This site asks a binder to do two kinds of chemistry at once. The target, a Nostocales response regulator with a CheY-like receiver domain, presents an exposed strand whose backbone needs hydrogen-bond partners. Beside it lies a helical surface where greasy side chains are interspersed with hydroxyls and charges. All structures and outcomes here are computed predictions, and none has been measured.

The target sequence: MTSSGIEWSKLGGKYIVANSSEGLHPQNVTYHFYSLAGLHILVVDDNDDSLFLTACILESYGINVSTATSALQALEAIAQFKFDVLIFDIAMPDIDGYSLIRKVRENQLSEVRNIPAIALTALGSEESRNMALISGFQSYINKPIDPSILITELMKIMKSSASENGKELA

The starting design, an 86-residue minibinder: GSVSFSLKEGEKETLSQDDYDIEITLISADDKGNREFLVTVTDKKTGQKYAALVDLKLKKGESEIVTAPLPVNNGELPVTFEMTAN

The two are predicted to dock like this:
Amino acid sequence: MTSSGIEWSKLGGKYIVANSSEGLHPQNVTYHFYSLAGLHILVVDDNDDSLFLTACILESYGINVSTATSALQALEAIAQFKFDVLIFDIAMPDIDGYSLIRKVRENQLSEVRNIPAIALTALGSEESRNMALISGFQSYINKPIDPSILITELMKIMKSSASENGKELA
Amino acid sequence: GSVSFSLKEGEKETLSQDDYDIEITLISADDKGNREFLVTVTDKKTGQKYAALVDLKLKKGESEIVTAPLPVNNGELPVTFEMTAN
């Protein structure tokens, strides 16, 4: 194996490669490389085992993870730190994830109000998915968490956020 | 050499090359031939993981040879495989 020519650190973790180095490259293929290292993600779940698992998956990609076990704790964290993505469990006592994301979307600061968010749910119904979207989530993931699905949804959210800001790397 | 496989949505194939484990997952496929794959690489020495999302357009039954240049520590790992859409 030999490697040269691409440096992740130069692009701040965002990188998209179109490559035709050795001959005809199929024009119907697009590669999206988003470095996840260095992202700061807040994970909120009242179940310690779920919280630990989600954090471990994310941390294996070099992500900085903050955790909260309640909606109140999450709001305190959001008031103190800047996050790139929010991941909220829906089924939490007192203030559930739907209510939590609505509070975030009502924040006076646009940089908080617009943080991309993923819902975690034990229910995989169309009704649950639609409720998450209406409440202000960009996507949802069924529990138990499949690492491939989590990373895919995360990369999709980062892709959409980059396009929306007009700083998409080709 | 080349590795040839067919995947249904949610299915994975795994490869090992040198110090890396490589996992290729068909994430989604639509009726227009669009396919989305996650390529994940694990550095076996450190446990560090890397990922690339690959968008590919294939008609059912077609195959393409794909080379995904995954950026790993201090370089790039070119991962080449043949994919067949089911």

The binder lays its fourth strand along target residues 28 to 32, while its sheet faces the helix carrying Ser148, Thr152, Met155 and Lys156. Each trial alters the parent sequence, meaning the best design so far. The modelled pose shifts in nearly every trial, so contacts also come and go away from the changes.

## Trial 1: Positions 38 and 55

The first changes are Leu38→Ile/Asp55→Glu. Binder Leu38 rests against target Ser148, while Asp55 pairs with the Thr30 backbone, hydrogen-bonds to His32 and forms a salt bridge with Lys159. The variant underperforms in silico. Ile38 meets Thr152 and Met155, and Glu55 keeps the salt bridge but pairs with the His32 backbone, displacing binder Leu53. This suggests slipped strand pairing, though either change could be responsible.

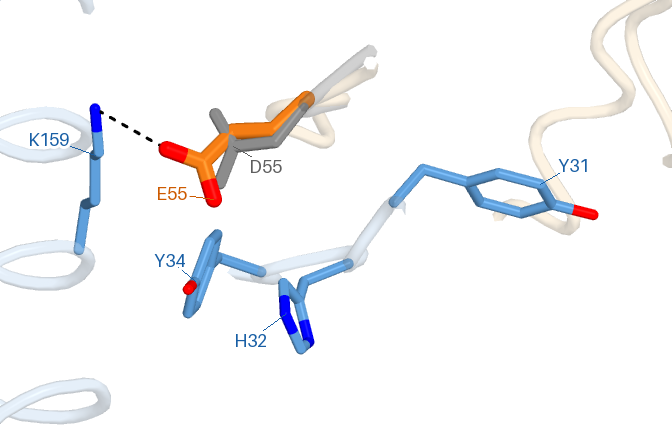
Asp55→Glu near target Tyr31, His32 and Lys159, old binder overlaid on the new pose, with the old side chain gray, the new one orange and target residues blue. Throughout, dashed lines are the polar contacts of just the one model drawn; the text counts only contacts that most of the models share.

## Trial 2: Positions 27 and 68

In Ile27→His/Ala68→Ser, the binder's isoleucine starts against target Thr152 and its alanine grazes Tyr31. This pair underperforms in silico. His27 reaches Ile149 and Thr152, Ser68 finds no lasting partner, and binder Lys12 and Glu23 lose their hydrogen bonds to Ser148. Both replacements are more polar, which may suit these surfaces poorly.

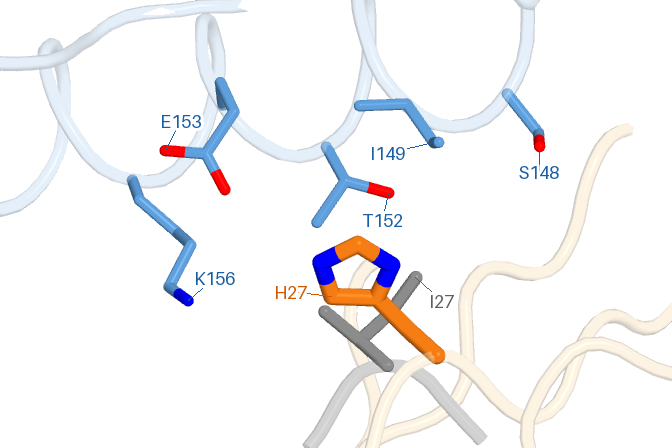
Ile27→His beside target Ser148, Ile149 and Thr152.

## Trial 3: Positions 38 and 53

Leu38→Val/Leu53→Val shortens the binder leucine next to target Ser148 and the one that pairs with the His32 backbone and contacts Met155. In silico, it underperforms by a wide margin. Val38 moves to Thr152, and Val53 keeps the same partners. Shorter, branched side chains probably fill the space against the helix less well.

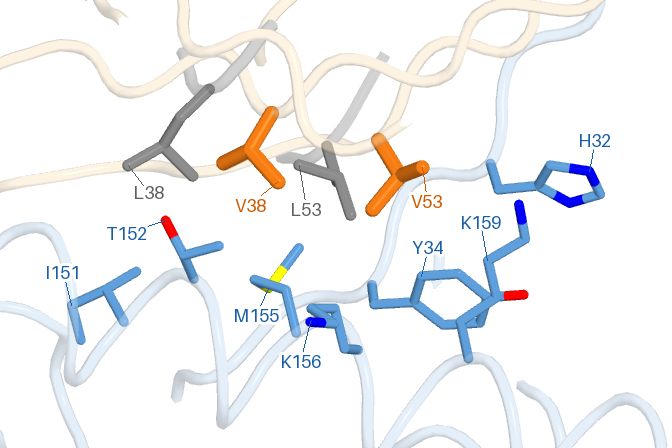
Leu38→Val/Leu53→Val with target His32, Thr152 and Met155.

## Trial 4: Position 40

Thr40→Ser removes a methyl group from a binder residue lying against target Tyr61. The variant performs about as well as the parent sequence in silico. Ser40 hydrogen-bonds to Tyr61, while binder Gln48 loses its bond to the Ser60 backbone. The gains and losses may cancel, and threonine stays.

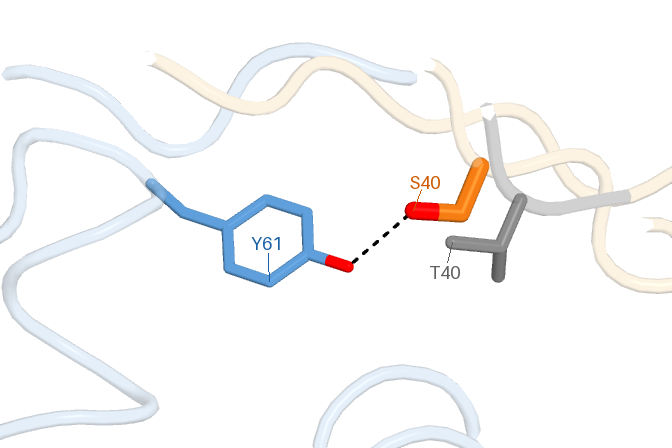
Thr40→Ser next to target Tyr61.

## Trial 5: Position 36

Glu36→Arg reverses the charge of the binder residue that forms a salt bridge with target Lys156. The result heavily underperforms in silico. Arg36 still lies against the lysine, but now brings positive charge close to positive charge. Trading attraction for repulsion is the likely cost, and no second change clouds the comparison.

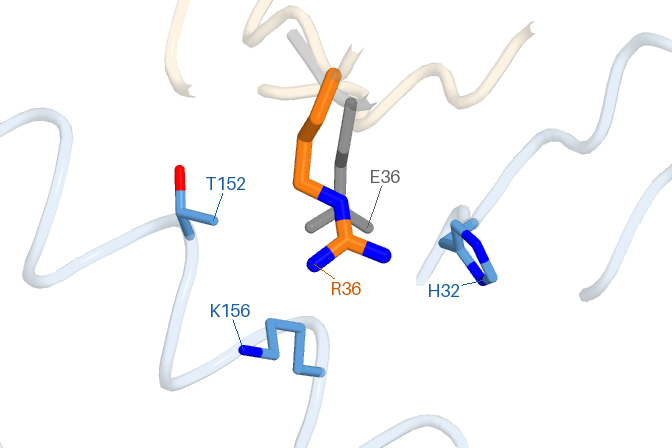
Glu36→Arg with target His32, Thr152 and Lys156.

## Trial 6: Positions 38 and 64

Next comes Leu38→Ser/Glu64→Gln, at binder residues that touch target Ser148 and Pro26, respectively. The parent sequence stays, since this variant underperforms in silico. Ser38 hydrogen-bonds to Thr152 and Gln64 moves against Val29. A hydroxyl may be poor compensation for leucine's nonpolar bulk, although the changes are not separated here.

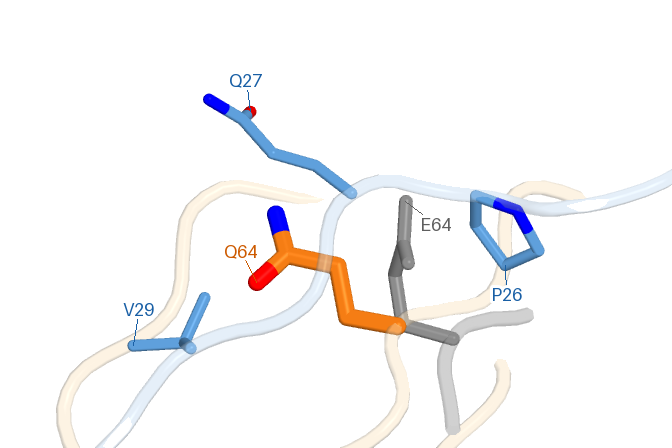
Glu64→Gln near target Pro26, Gln27 and Val29, with the old binder overlaid on the new pose.

## Trial 7: Position 57

Lys57→Thr alters a binder residue that holds target Asn28 through its main chain. In silico the variant is roughly level with the parent sequence, and it is not kept. Thr57 makes the same hydrogen bonds, as expected when the side chain supplies none of them.

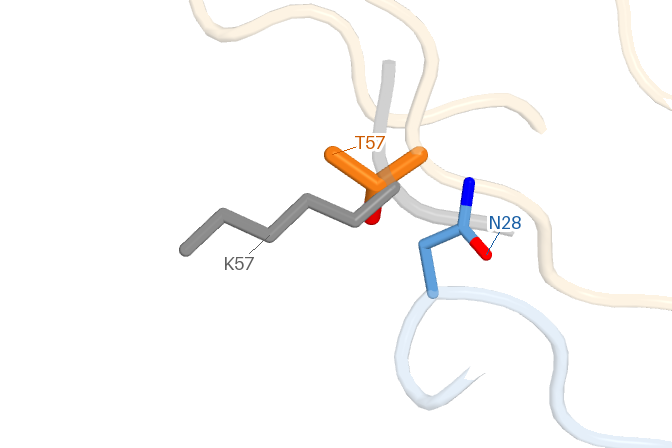
Lys57→Thr beside target Asn28.

## Trial 8: Position 52

Ala52→Met lengthens a small binder side chain in contact with target Phe33. It outperforms in silico and becomes the parent sequence. Met52 reaches Tyr31 as well as Phe33. Its flexible, nonpolar chain probably covers aromatic surface that alanine leaves open, enough to outweigh lost contacts such as binder Pro69 with Phe33.

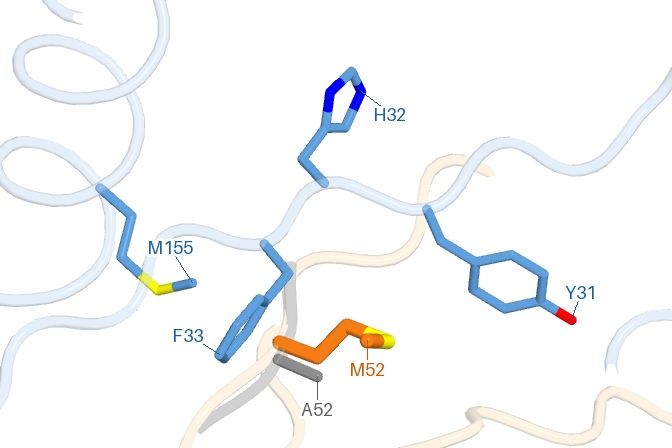
Ala52→Met with target Tyr31, His32 and Phe33.

## Trial 9: Position 57

Lys57→Tyr puts a ring on the binder residue whose backbone bonds to target Asn28. Performance in silico is essentially unchanged, so lysine remains. Tyr57 preserves the bonds and also leans against Asn28. With lysine, threonine and tyrosine faring alike, this position appears to contribute mainly its backbone.

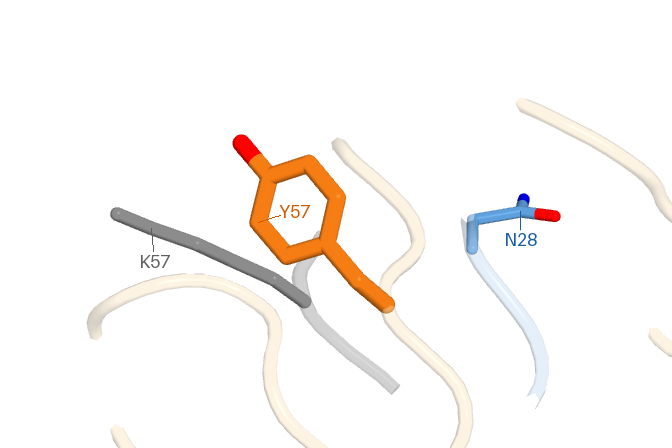
Lys57→Tyr beside target Asn28.

## Trial 10: Positions 53 and 67

The changes are Leu53→Asp/Thr67→Lys. Binder Leu53 pairs with target His32 and now nestles among His32, Thr152 and Lys156, while the Thr67 backbone bonds to Tyr31. Together they underperform in silico. The backbone bonds survive at both positions, but Asp53 loses the leucine's packing and forms no salt bridge with Lys156. That loss is a plausible cause, though Lys67 may contribute.

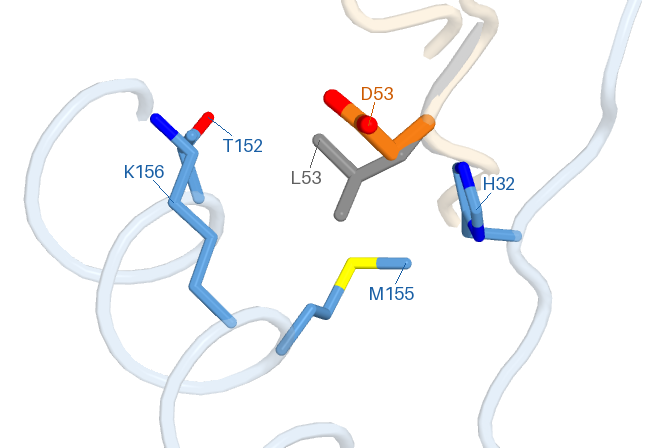
Leu53→Asp with target His32, Thr152, Met155 and Lys156.

## Trial 11: Positions 48 and 75

For Gln48→Leu/Gly75→Lys, the binder's glutamine currently hydrogen-bonds to the backbone of target Tyr61, and the glycine has no regular target partner. The combination outperforms in silico, and both changes are carried forward. Leu48 only brushes Glu59, Ser60 and Gly62, and Lys75 makes no persistent contact. The contacts do not explain the gain, and neither change can claim it alone.

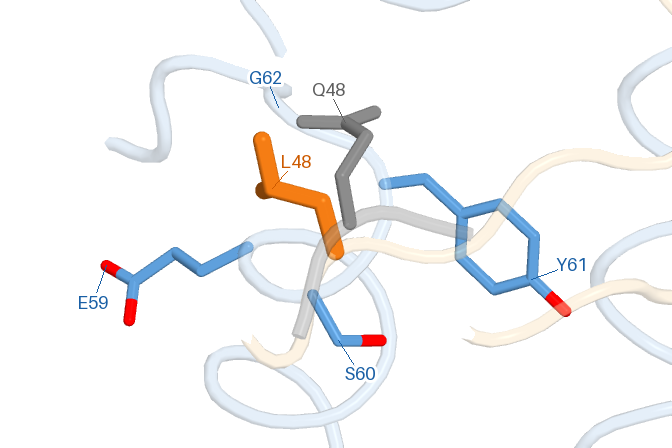
Gln48→Leu near target Glu59, Ser60, Tyr61 and Gly62.

## Trial 12: Positions 15 and 37

Leu15→Phe/Phe37→Leu exchanges binder residues that touch target Trp8 and Ile6, respectively, near the target's N terminus. This variant outperforms in silico and takes over as the parent sequence. Neither new residue keeps a steady hold on the target, although binder Glu64 gains a hydrogen bond to Asn28. The benefit may be indirect, perhaps through packing within the binder.

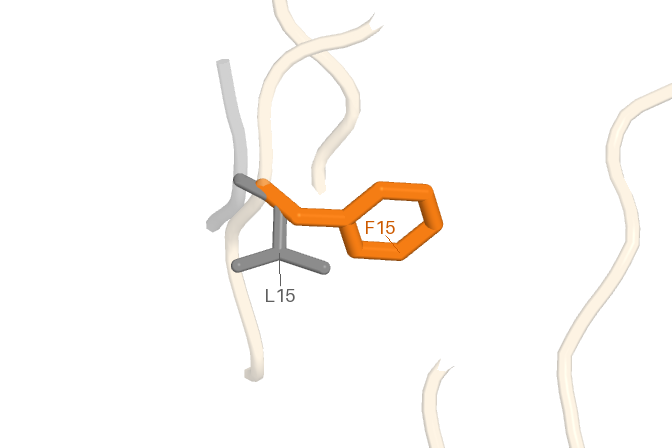
Leu15→Phe, with the old binder overlaid on the new pose and no target residue close enough to draw.

## Trial 13: Position 64

Glu64→Gln, now on its own, neutralizes the binder side chain that hydrogen-bonds to target Asn28. It about matches the parent sequence in silico and is not retained. Gln64 keeps the bond, so the charge seems dispensable. This points toward Leu38→Ser as the liability in trial 6, although the background differed.

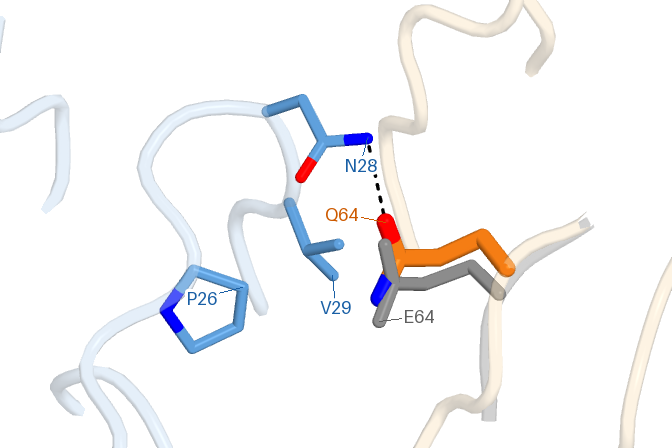
Glu64→Gln with target Pro26, Asn28 and Val29.

## Trial 14: Positions 54 and 56

Val54→Ala/Leu56→Ile acts on the binder's pairing strand, where the valine lies against target Tyr31 and the leucine skims Asn28 and Val29. The design underperforms badly in silico. Ala54 still touches Tyr31 and Ile56 settles against Val29, but binder Leu38 loses Ile151 and Glu64 loses Asn28. Alanine covers less of the ring and favors strands less than valine does, which may explain the drop, though isoleucine could share the blame.

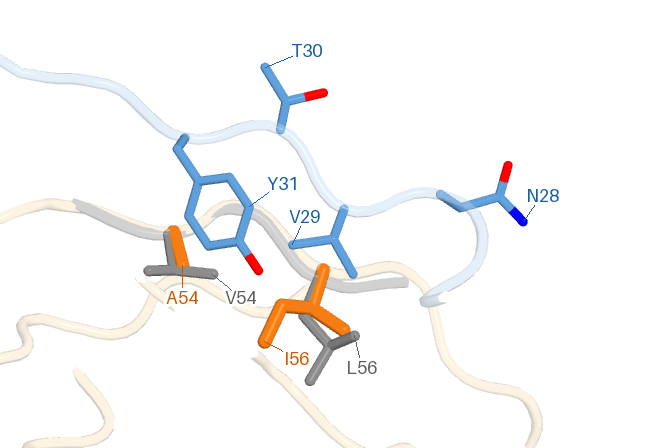
Val54→Ala/Leu56→Ile along target Asn28 to Tyr31, with the old binder overlaid on the new pose.

## Trial 15: Positions 36 and 69

Glu36→Thr/Pro69→Glu replaces the binder's salt-bridge partner for target Lys156 and a proline resting against Ser4 and Tyr31. In silico, the pair underperforms. Neither replacement engages the target consistently. Losing the salt bridge probably hurts, in keeping with trial 5, but the proline's packing disappears at the same time.

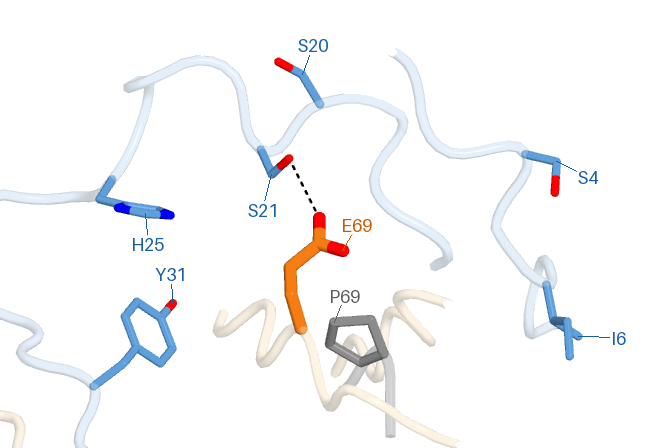
Pro69→Glu near target Ser4, Ile6 and Tyr31.

## Trial 16: Position 55

Asp55→Thr changes the binder residue that pairs with the backbone of target Thr30 and hydrogen-bonds to His32. This single change underperforms in silico. Thr55 preserves the pairing but loses the His32 bond, and binder Leu53 leaves Met155. Since glutamate also featured in a losing variant, aspartate's combination of short reach and a carboxylate may be what suits the histidine.

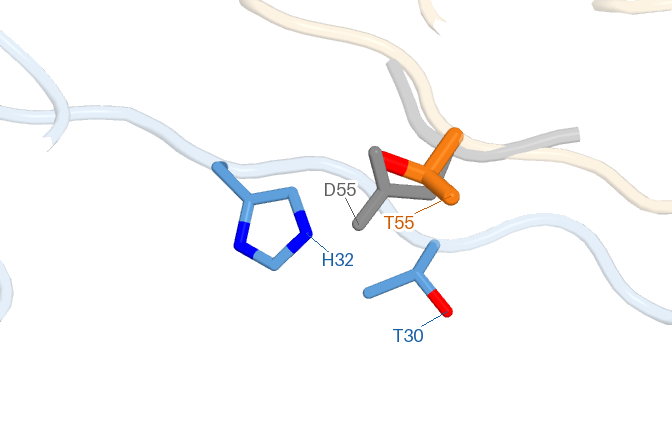
Asp55→Thr beside target Thr30 and His32, with the old binder overlaid on the new pose.

## Trial 17: Position 56

Leu56→Met replaces a binder side chain in only glancing contact with target Asn28 and Val29. The variant holds about even in silico, and leucine is kept. Met56 lies against Val29, while binder Glu64 loses its bond to Asn28. This tolerance hints that Val54→Ala was the costlier change in trial 14, though methionine is no direct test of isoleucine.

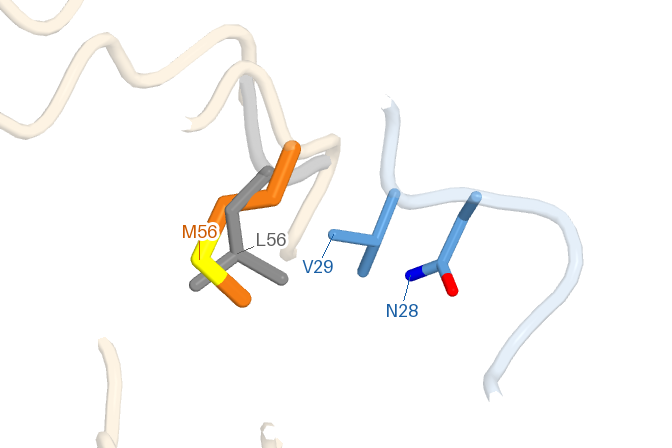
Leu56→Met next to target Asn28 and Val29.

## Trial 18: Positions 36 and 69

Glu36→Ser/Pro69→Val again alters the binder glutamate paired with target Lys156 and the proline against Ser4 and Tyr31. It underperforms sharply in silico. Neither new residue has a stable target partner, and binder Leu53 loses Met155 and Glu64 loses Asn28. New contacts with Glu7 and Trp8 apparently fail to compensate, and the two changes again cannot be disentangled.

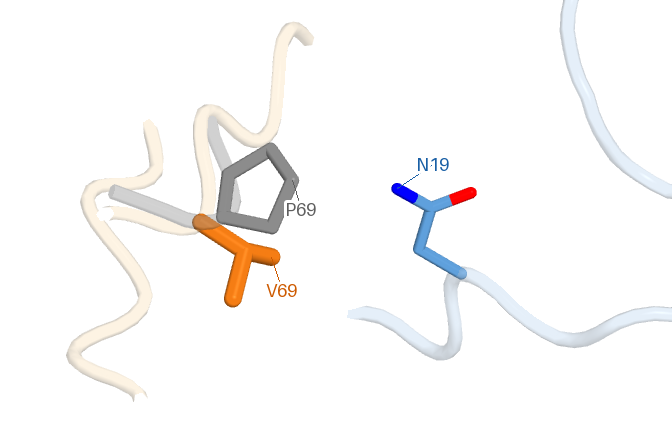
Pro69→Val near target Asn19, with the old binder overlaid on the new pose.

## What the predictions favor

The best design comes from trial 12 and carries Leu15→Phe/Phe37→Leu/Gln48→Leu/Ala52→Met/Gly75→Lys. It far outperforms the starting design in silico, and its interface is predicted with confidence.

Its sequence: GSVSFSLKEGEKETFSQDDYDIEITLISADDKGNRELLVTVTDKKTGLKYAMLVDLKLKKGESEIVTAPLPVNNKELPVTFEMTAN

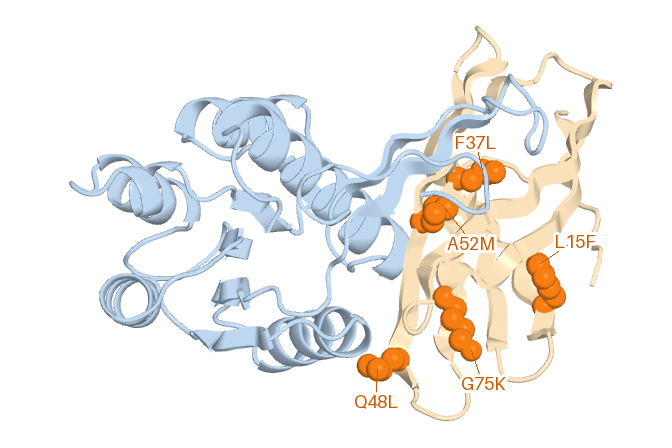
The final complex, with the target pale blue, the binder pale orange and side chains that differ from the start shown as orange spheres.

The predictions favor a binder strand held in register, with positions 53, 55 and 57 pairing with target His32, Thr30 and Asn28. Around target Tyr31 they favor nonpolar cover from binder Met52, Val54, Val66, Ala68 and Pro69, with methionine at 52 the only gain traced to a single change. Against the target helix they favor full-sized aliphatic residues, namely binder Ile27, Leu38 and Leu53, though that evidence comes from paired changes.

The best-supported polar preferences are binder Glu36 opposite target Lys156 and Asp55 beside His32. Binder Lys12, Glu23 and Thr25 also hydrogen-bond to Ser148, and Lys49 pairs with the Ser60 backbone, but none was varied. Binder positions 40, 56, 57 and 64 have some latitude. For predicted binding, the things to avoid are positive charge facing Lys156, smaller or polar replacements in the nonpolar patches, and changes that disturb the strand pairing.